The starting design is a 115-residue nanobody set against a largely helical patch of a GNAT family acetyltransferase from Propionibacteriaceae.

Target sequence: MAPPRYRSARRDESLLVAALTMQAARAEGRTIPEKFMDRFAETWLALDGQHPVWICEFDGEHVGFLQAARIRPLPWPGVSGGGELREERLFVRAEHAAQGFDVGLRAAAAAWSASRGVRWVPADG

Starting nanobody: QLQLVESGGGLVQAGGSMRLSCAASRNIDLIYMGWHRQAPGKQRELVAKIFRGSTSYADSVKGRFTISRDNTKNTVYLQMNSLKVEDTAVYYCAAIPLDTLVFYWGQGTQVTVSS

Predicted starting complex, target first:
């Protein structure tokens, strides 16, 4: 069985991110308003880079995602901090819940943060 | 399950026209549909999308490309006019059925625009 893959969502994947977000909302029992898919996708693109998303791929399917928030400090002389990447939402499809994909998604966000000098802030649980 | 089969690609001269088709394996009334493309060495990009009467287009194709659907044939079309060499790419159909919210890709069809 091929291992899962974890990757950043591309800018052209706004509808995929919206669809996964709607799956997460439905799993929480929320009623999804008409036109939510377009509203989410447009907002995510407009906020370009402020809410990066990682996607978990397994067996050719998109089985989960992690949404985060970038918090960037204003520059100050002598300070080189890269700000924070804060976890906002983590979702794995129910049929895959016991396979560690949540751990993998968090690891991908943490690795991205470490490579850029950004402090990774996972959710408390 | 949803299967998507693209067709209609091929070779065309710049300034020409071509129509791509994407046939779905089920009724498309409540399926969000779109076309993406990937040029050699480039990232995949969303070209056009359609849901029930609402359409939108990438700036690079606006006014030249038209997305449409025929619910009786479970098919979405991309009419491409005034083709340019930079439109050369593999074109992928994409679909999101609202009942499952699972994202599906087609296998892609090559479009080559020669000068």
């Amino acid at each position: 069985m091929a291992p899962p893959r974890y990757r950043s969502a591309r800018r052209d994947e706004s509808l995929l991110v919206a669809a996964l977000t709607m799956q997460a909302a439905r799993a929480e029992g929320r009623t999804i308003p008409e036109k939510f898919m377009d509203r989410f996708a447009e907002t995510w693109l407009a906020l370009d880079g402020q809410h990066p998303v990682w996607i978990c791929e397994f067996d050719g399917e998109h089985v989960g995602f992690l949404q985060a928030a970038r918090i960037r400090p204003l520059p100050w002389p002598g300070v080189s901090g890269g700000g924070e990447l804060r976890e906002e939402r983590l979702f794995v499809r129910a049929e895959h819940a016991a396979q560690g994909f949540d751990v993998g998604l968090r690891a991908a966000a943490a690795a991205w943060s470490a490579s850029r000098g950004v402090r990774w802030v996972p959710a408390d649980g | 399950q949803l299967q998507l089969v693209e067709s209609g690609g091929g070779l065309v001269q710049a300034g020409g026209s071509m129509r791509l088709s994407c046939a779905a394996s089920r009724n498309i009334d409540l399926i969000y549909m779109g076309w993406h493309r990937q040029a050699p060495g480039k990232q995949r990009e969303l070209v056009a999308k359609i849901f029930r009467g609402s359409t939108s287009y990438a700036d690079s194709v606006k006014g030249r490309f038209t997305i449409s659907r025929d619910n009786t044939k479970n098919t979405v079309y991309l009419q491409m006019n005034s083709l340019k060499v930079e439109d050369t790419a593999v074109y992928y159909c994409a679909a999101i059925p609202l009942d499952t919210l699972v994202f599906y890709w087609g296998q892609g069809t090559q479009v080559t625009v020669s000068s």

All structures and effects on binding here are computed from a model's assessment of the interface, not measured. Numbering is sequential along each chain, not an antibody scheme.

CDR3 lays I96, L101 and F103 along the target helix bearing L15, L16, A19, M22, Q23 and R26. The binder's Y32 and K49 both engage target D38. Each round modifies the parent sequence, the best design so far.

## Round 1: Y32E/L98D/T100E

Binder Y32 lies against target M37 and hydrogen-bonds to D38, L98 makes a backbone hydrogen bond with target R26, and T100 is peripheral. Introducing three acids is expected to lower affinity sharply. No reliable pose emerges. Repulsion from target D38 is plausible, but the changes cannot be separated.

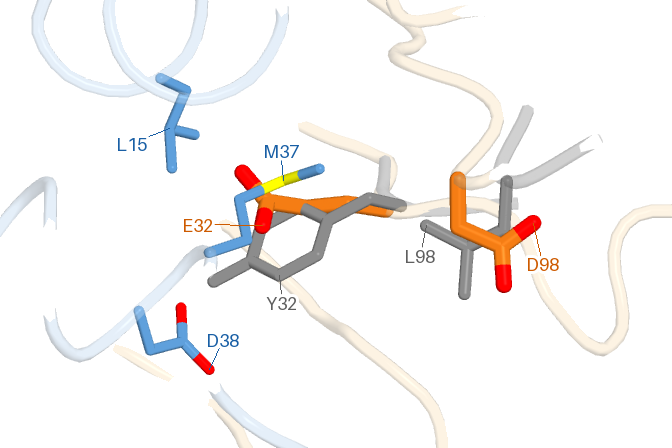
Y32E and L98D overlaid on the parent pose near target L15, M37 and D38, with old side chains gray, new ones orange and target residues blue. Here and below, any dashes link polar atoms that lie close in one sampled model; the description keeps to bonds found in a majority of the models.

## Round 2: Y32L

Leucine alone replaces the tyrosine facing target M37 and D38: likely a far poorer binder than the parent sequence. The model cannot place it confidently, suggesting that hydrophobic bulk is no substitute for a flat ring with a polar edge.

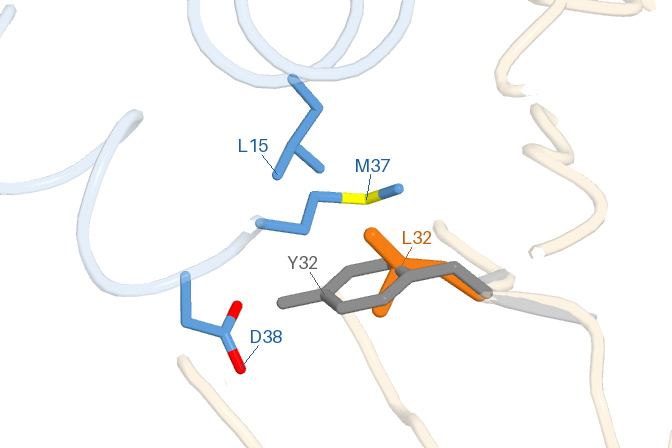
Y32L overlaid on the parent pose beside target L15, M37 and D38.

## Round 3: I31L

I31, in CDR1, has no consistent target contact. When I31L is introduced, predicted binding is essentially unchanged. Leucine finds no partner either, and the parent sequence stays.

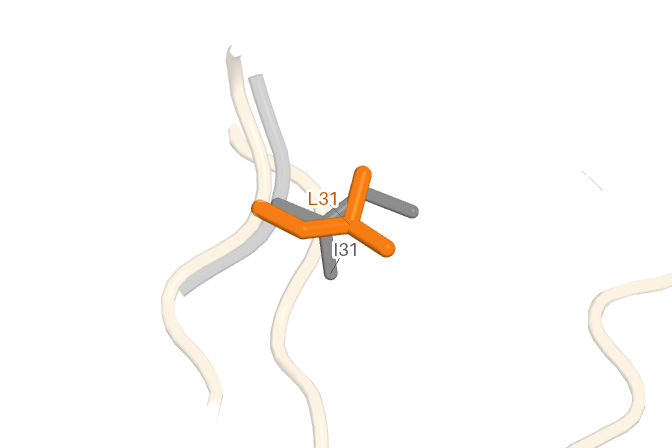
I31L, with no target residue near enough to draw.

## Round 4: I96W/L101T/F103V

In CDR3, I96 touches target L15, A19 and M37, L101 meets target M22, Q23 and R26, and F103 covers target L16 and H62. The computed verdict on replacing all three is greatly reduced binding. The pose becomes uncertain, perhaps through crowding by tryptophan or lost hydrophobic surface.

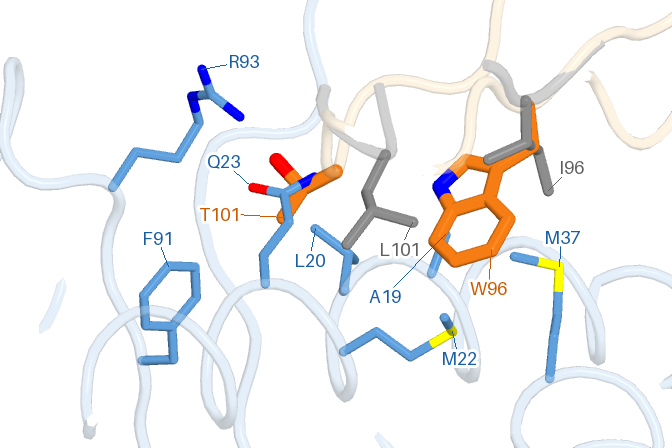
L101T and I96W overlaid on the parent pose near target A19, M22, Q23 and M37.

## Round 5: Y32K/L98N/L101V

These changes affect the ring beside target D38 and two leucines that contact target R26. The variant is predicted to be strongly detrimental to binding. It has no dependable pose; given round 2, losing the ring could be enough.

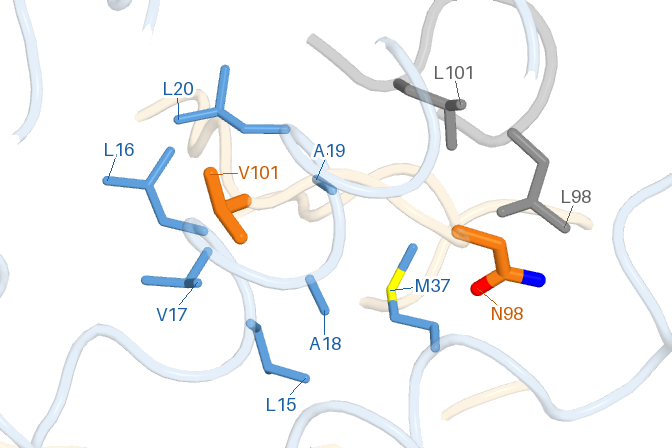
L101V and L98N overlaid on the parent pose, with target L15, L16, A19 and M37.

## Round 6: Y32I

Putting isoleucine in place of the tyrosine against target M37 and D38 is expected to lower affinity severely. Placement is again uncertain. Two aliphatic residues have now failed alone, strengthening the case for a ring.

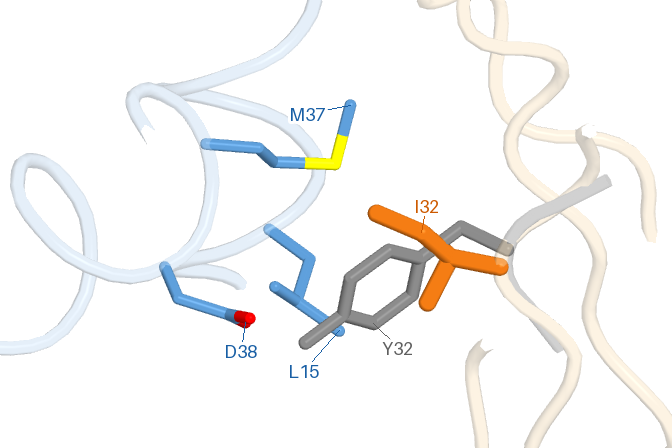
Y32I overlaid on the parent pose beside target L15, M37 and D38.

## Round 7: D99Y/V102E/F103I

D99 has a backbone hydrogen bond with target R26, V102 grazes target Q23 and R93, and F103 covers target L16 and H62. The variant is likely on par with the parent sequence, which stays.

Y99 loses contact and I103 keeps only target L16. E102 forms a salt bridge with target R93 but approaches the target's acidic E61. Gains and losses may cancel.

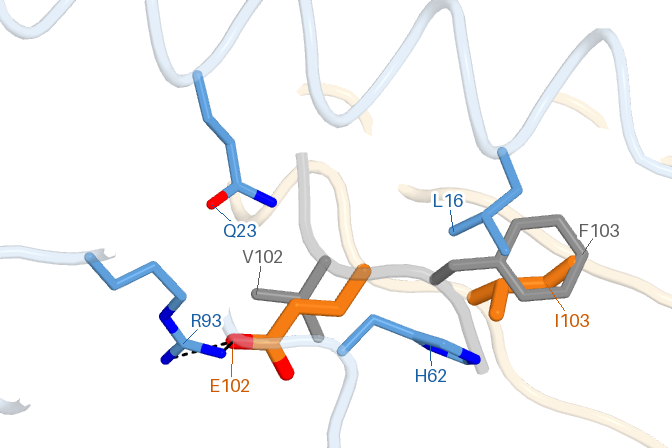
F103I and V102E with target L16, Q23, H62 and R93.

## Round 8: Y32H/L101F/F103V

Y32 faces target M37 and D38, L101 rests on target M22, Q23 and R26, and F103 meets target L16 and H62. When all three change, predicted binding improves, giving a new parent sequence.

H32 retains contact with target M37 and the hydrogen bond to D38. F101 keeps the backbone bond to target Q23 and extends to A19, I32 and M37, while V103 nearly loses touch. Elsewhere, binder Q43 and F51 pick up target R10 and E34, respectively, though L98 loses its backbone bond. The reach of F101 is an attractive explanation, but this round does not isolate it.

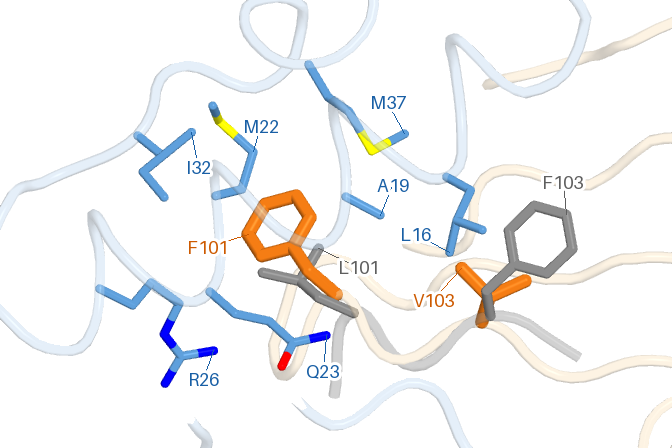
L101F and F103V with target L16, A19, M22, I32 and M37.

## Round 9: R52H

R52, in CDR2, forms a salt bridge with target E34. The modelled verdict on R52H is reduced binding. Histidine still hydrogen-bonds to that glutamate but is mostly neutral, so the charge probably matters.

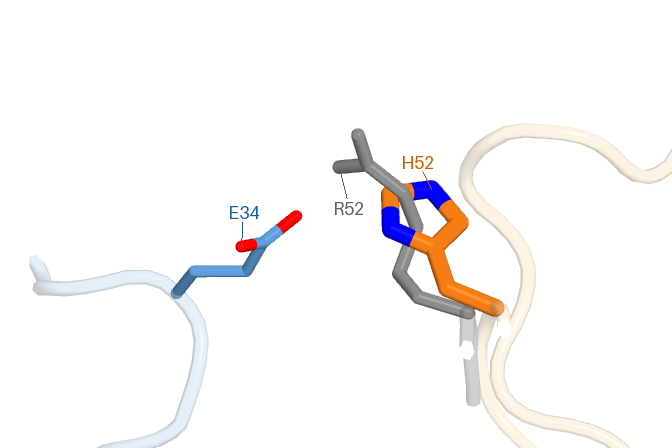
R52H beside target E34.

## Round 10: I31L/H32Y/V102R

I31 lacks a steady partner, H32 contacts target M37 and D38, and V102 skims target Q23 and R93. Together the changes are predicted to be detrimental.

Y32 resumes its original contacts. R102 pairs with target E95 but also presses against target R93. Either that repulsion or losing histidine could be responsible, since I31L was neutral earlier.

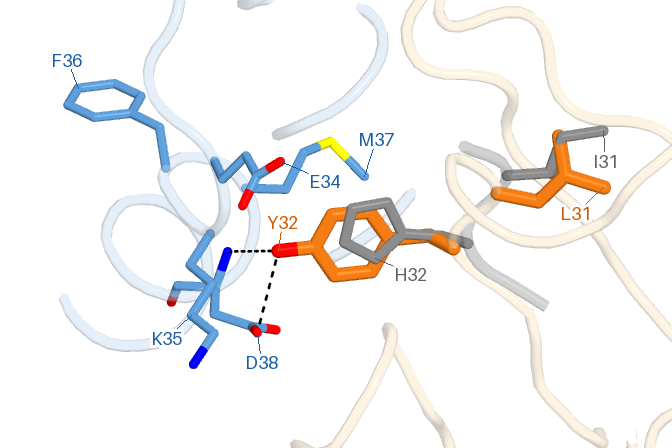
H32Y and I31L with target E34, M37 and D38.

## Round 11: H32L

Exchanging the histidine at target M37 and D38 for leucine is expected to lower affinity drastically. No convincing pose survives, so even with F101 present, the binder seems to need a ring at 32.

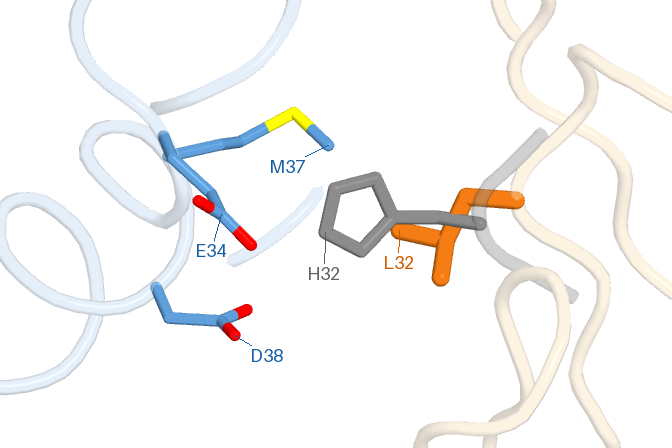
H32L with target E34, M37 and D38.

## Round 12: F51L/R52Y/F101W

F51 lies against target E34 and K35, R52 pairs with that same glutamate, and F101 sits among target A19, M22, R26, I32 and M37. The variant is likely a much poorer binder. With no trustworthy pose, I can only suspect the lost charge or an oversized tryptophan.

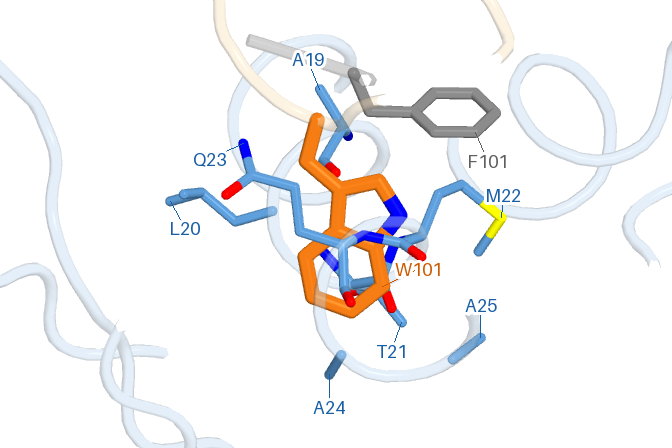
F101W overlaid on the parent pose near target A19, M22 and Q23.

## Round 13: L30K/S54V/T100N

L30 brushes target E34, S54 target K35, and T100 target Q23 and R26. When these changes are introduced, predicted binding hardly moves, and none is kept. The replacements remain just as peripheral, which probably explains the tolerance.

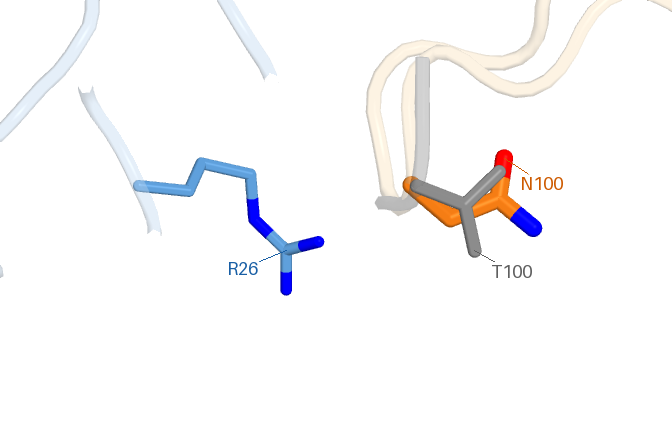
T100N beside target R26.

## Round 14: V103F

V103 scarcely reaches target L16 and A19. The computed verdict on restoring phenylalanine is improved binding, and this becomes the parent sequence. The ring covers target L15 and L16, presumably burying surface that valine leaves open. Round 8 apparently gained despite its valine.

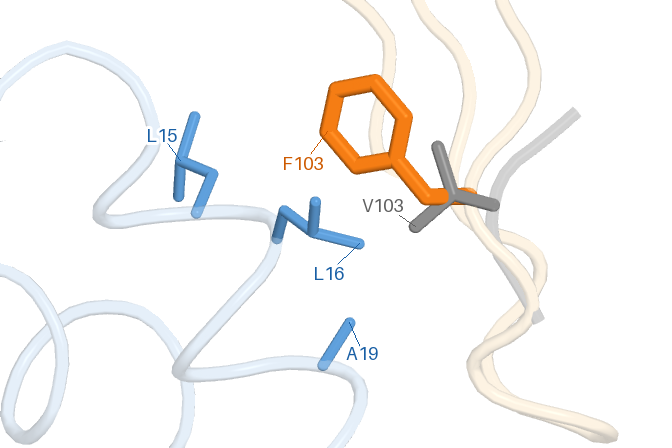
V103F with target L15, L16 and A19.

## Round 15: H32Y/D99E/F101L

H32 touches target L15, M37 and D38, D99 bonds to target R26, and F101 spans from target A19 across to I32 and M37. The combination is predicted to be detrimental.

Y32 and E99 preserve the hydrogen bonds, but L101 gives up target A19, I32 and M37, making it the likeliest cause.

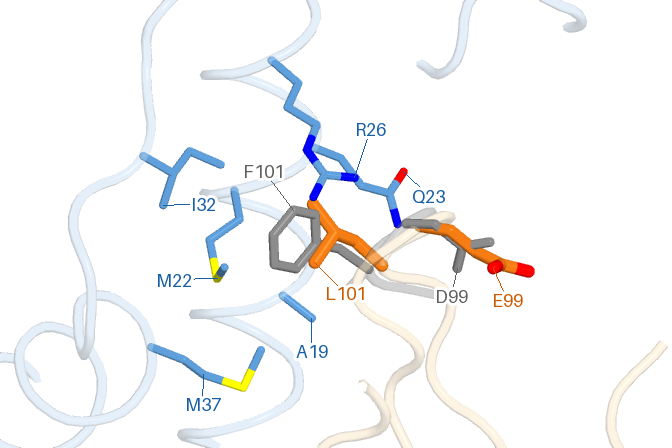
F101L and D99E with target A19, M22, R26, I32 and M37.

## Round 16: F101L

Here only the ring reaching target A19, I32 and M37 is replaced. F101L is expected to lower affinity. Leucine loses those contacts, and binder H32 and F51 also shed some. This isolates the value of phenylalanine, which probably fills the space between the target's helices better.

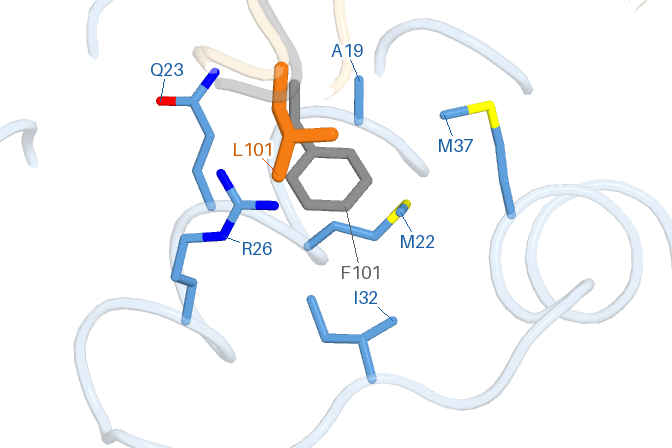
F101L with target A19, M22, Q23, R26, I32 and M37.

## Round 17: D99A

Alanine replaces the aspartate that has a backbone hydrogen bond with target R26: likely a poorer binder than the parent sequence.

That bond survives, so the local contacts do not explain the result. Binder H32 loses target L15 and D38, and the acid may have helped shape CDR3 or attracted target R26 from a distance.

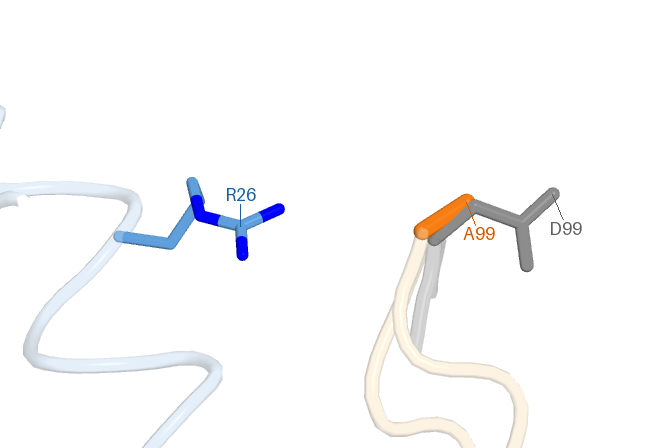
D99A beside target R26.

## Round 18: L98R

L98 now makes only glancing contact with target R26 and E34. When L98R is introduced, predicted binding improves, and the change is kept.

Arginine lies along target E34 and hydrogen-bonds to the backbone of target I32 and E34, plausibly fastening CDR3 to that loop. Binder H32 again loses target L15 and D38, so those contacts appear dispensable.

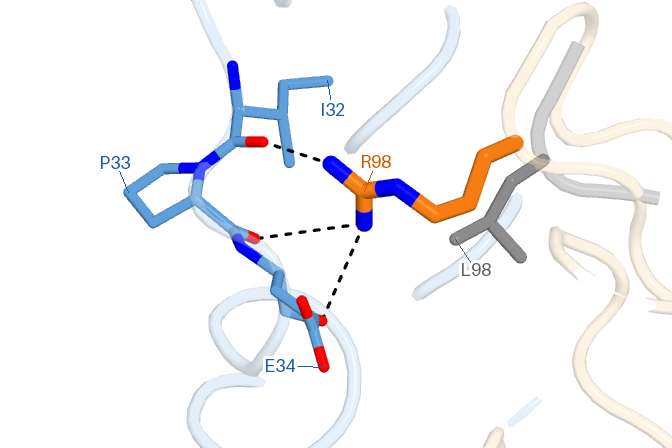
L98R with target I32, P33 and E34.

## The resulting design

The best design carries Y32H/L98R/L101F and is predicted to bind far better than the start, with a confidently modelled interface.

Final nanobody: QLQLVESGGGLVQAGGSMRLSCAASRNIDLIHMGWHRQAPGKQRELVAKIFRGSTSYADSVKGRFTISRDNTKNTVYLQMNSLKVEDTAVYYCAAIPRDTFVFYWGQGTQVTVSS

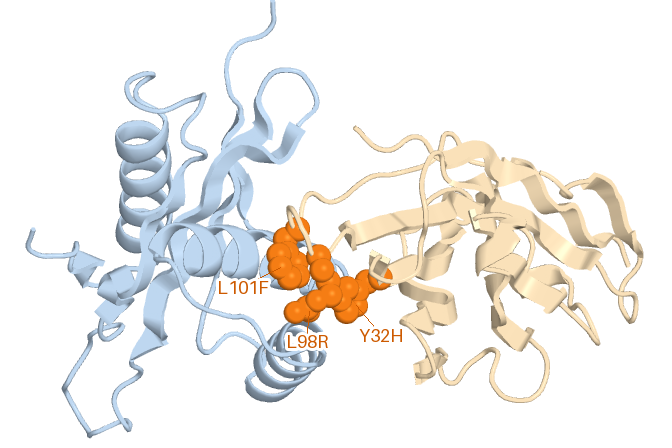
The final complex, with the target pale blue, the binder pale orange and side chains that differ from the start as orange spheres.

## What this target wants

The predictions favor a hydrophobic CDR3 core: phenylalanine at 101 among target A19, M22, I32 and M37, and another at 103 over target L15 and L16. Binder position 32 suits a polar aromatic ring, histidine or tyrosine, against target M37.

Around that core, they favor arginine at 52 for target E34, arginine at 98 for the neighboring target backbone, and aspartate over alanine at 99. Binder I96 adds packing and K49 pairs with target D38, though neither was tested alone.

They argue most strongly against aliphatic residues at 32, and also against leucine at 101, valine at 103 and removing the charge at 52. The changes tried at binder positions 30, 31, 54 and 100 make little predicted difference.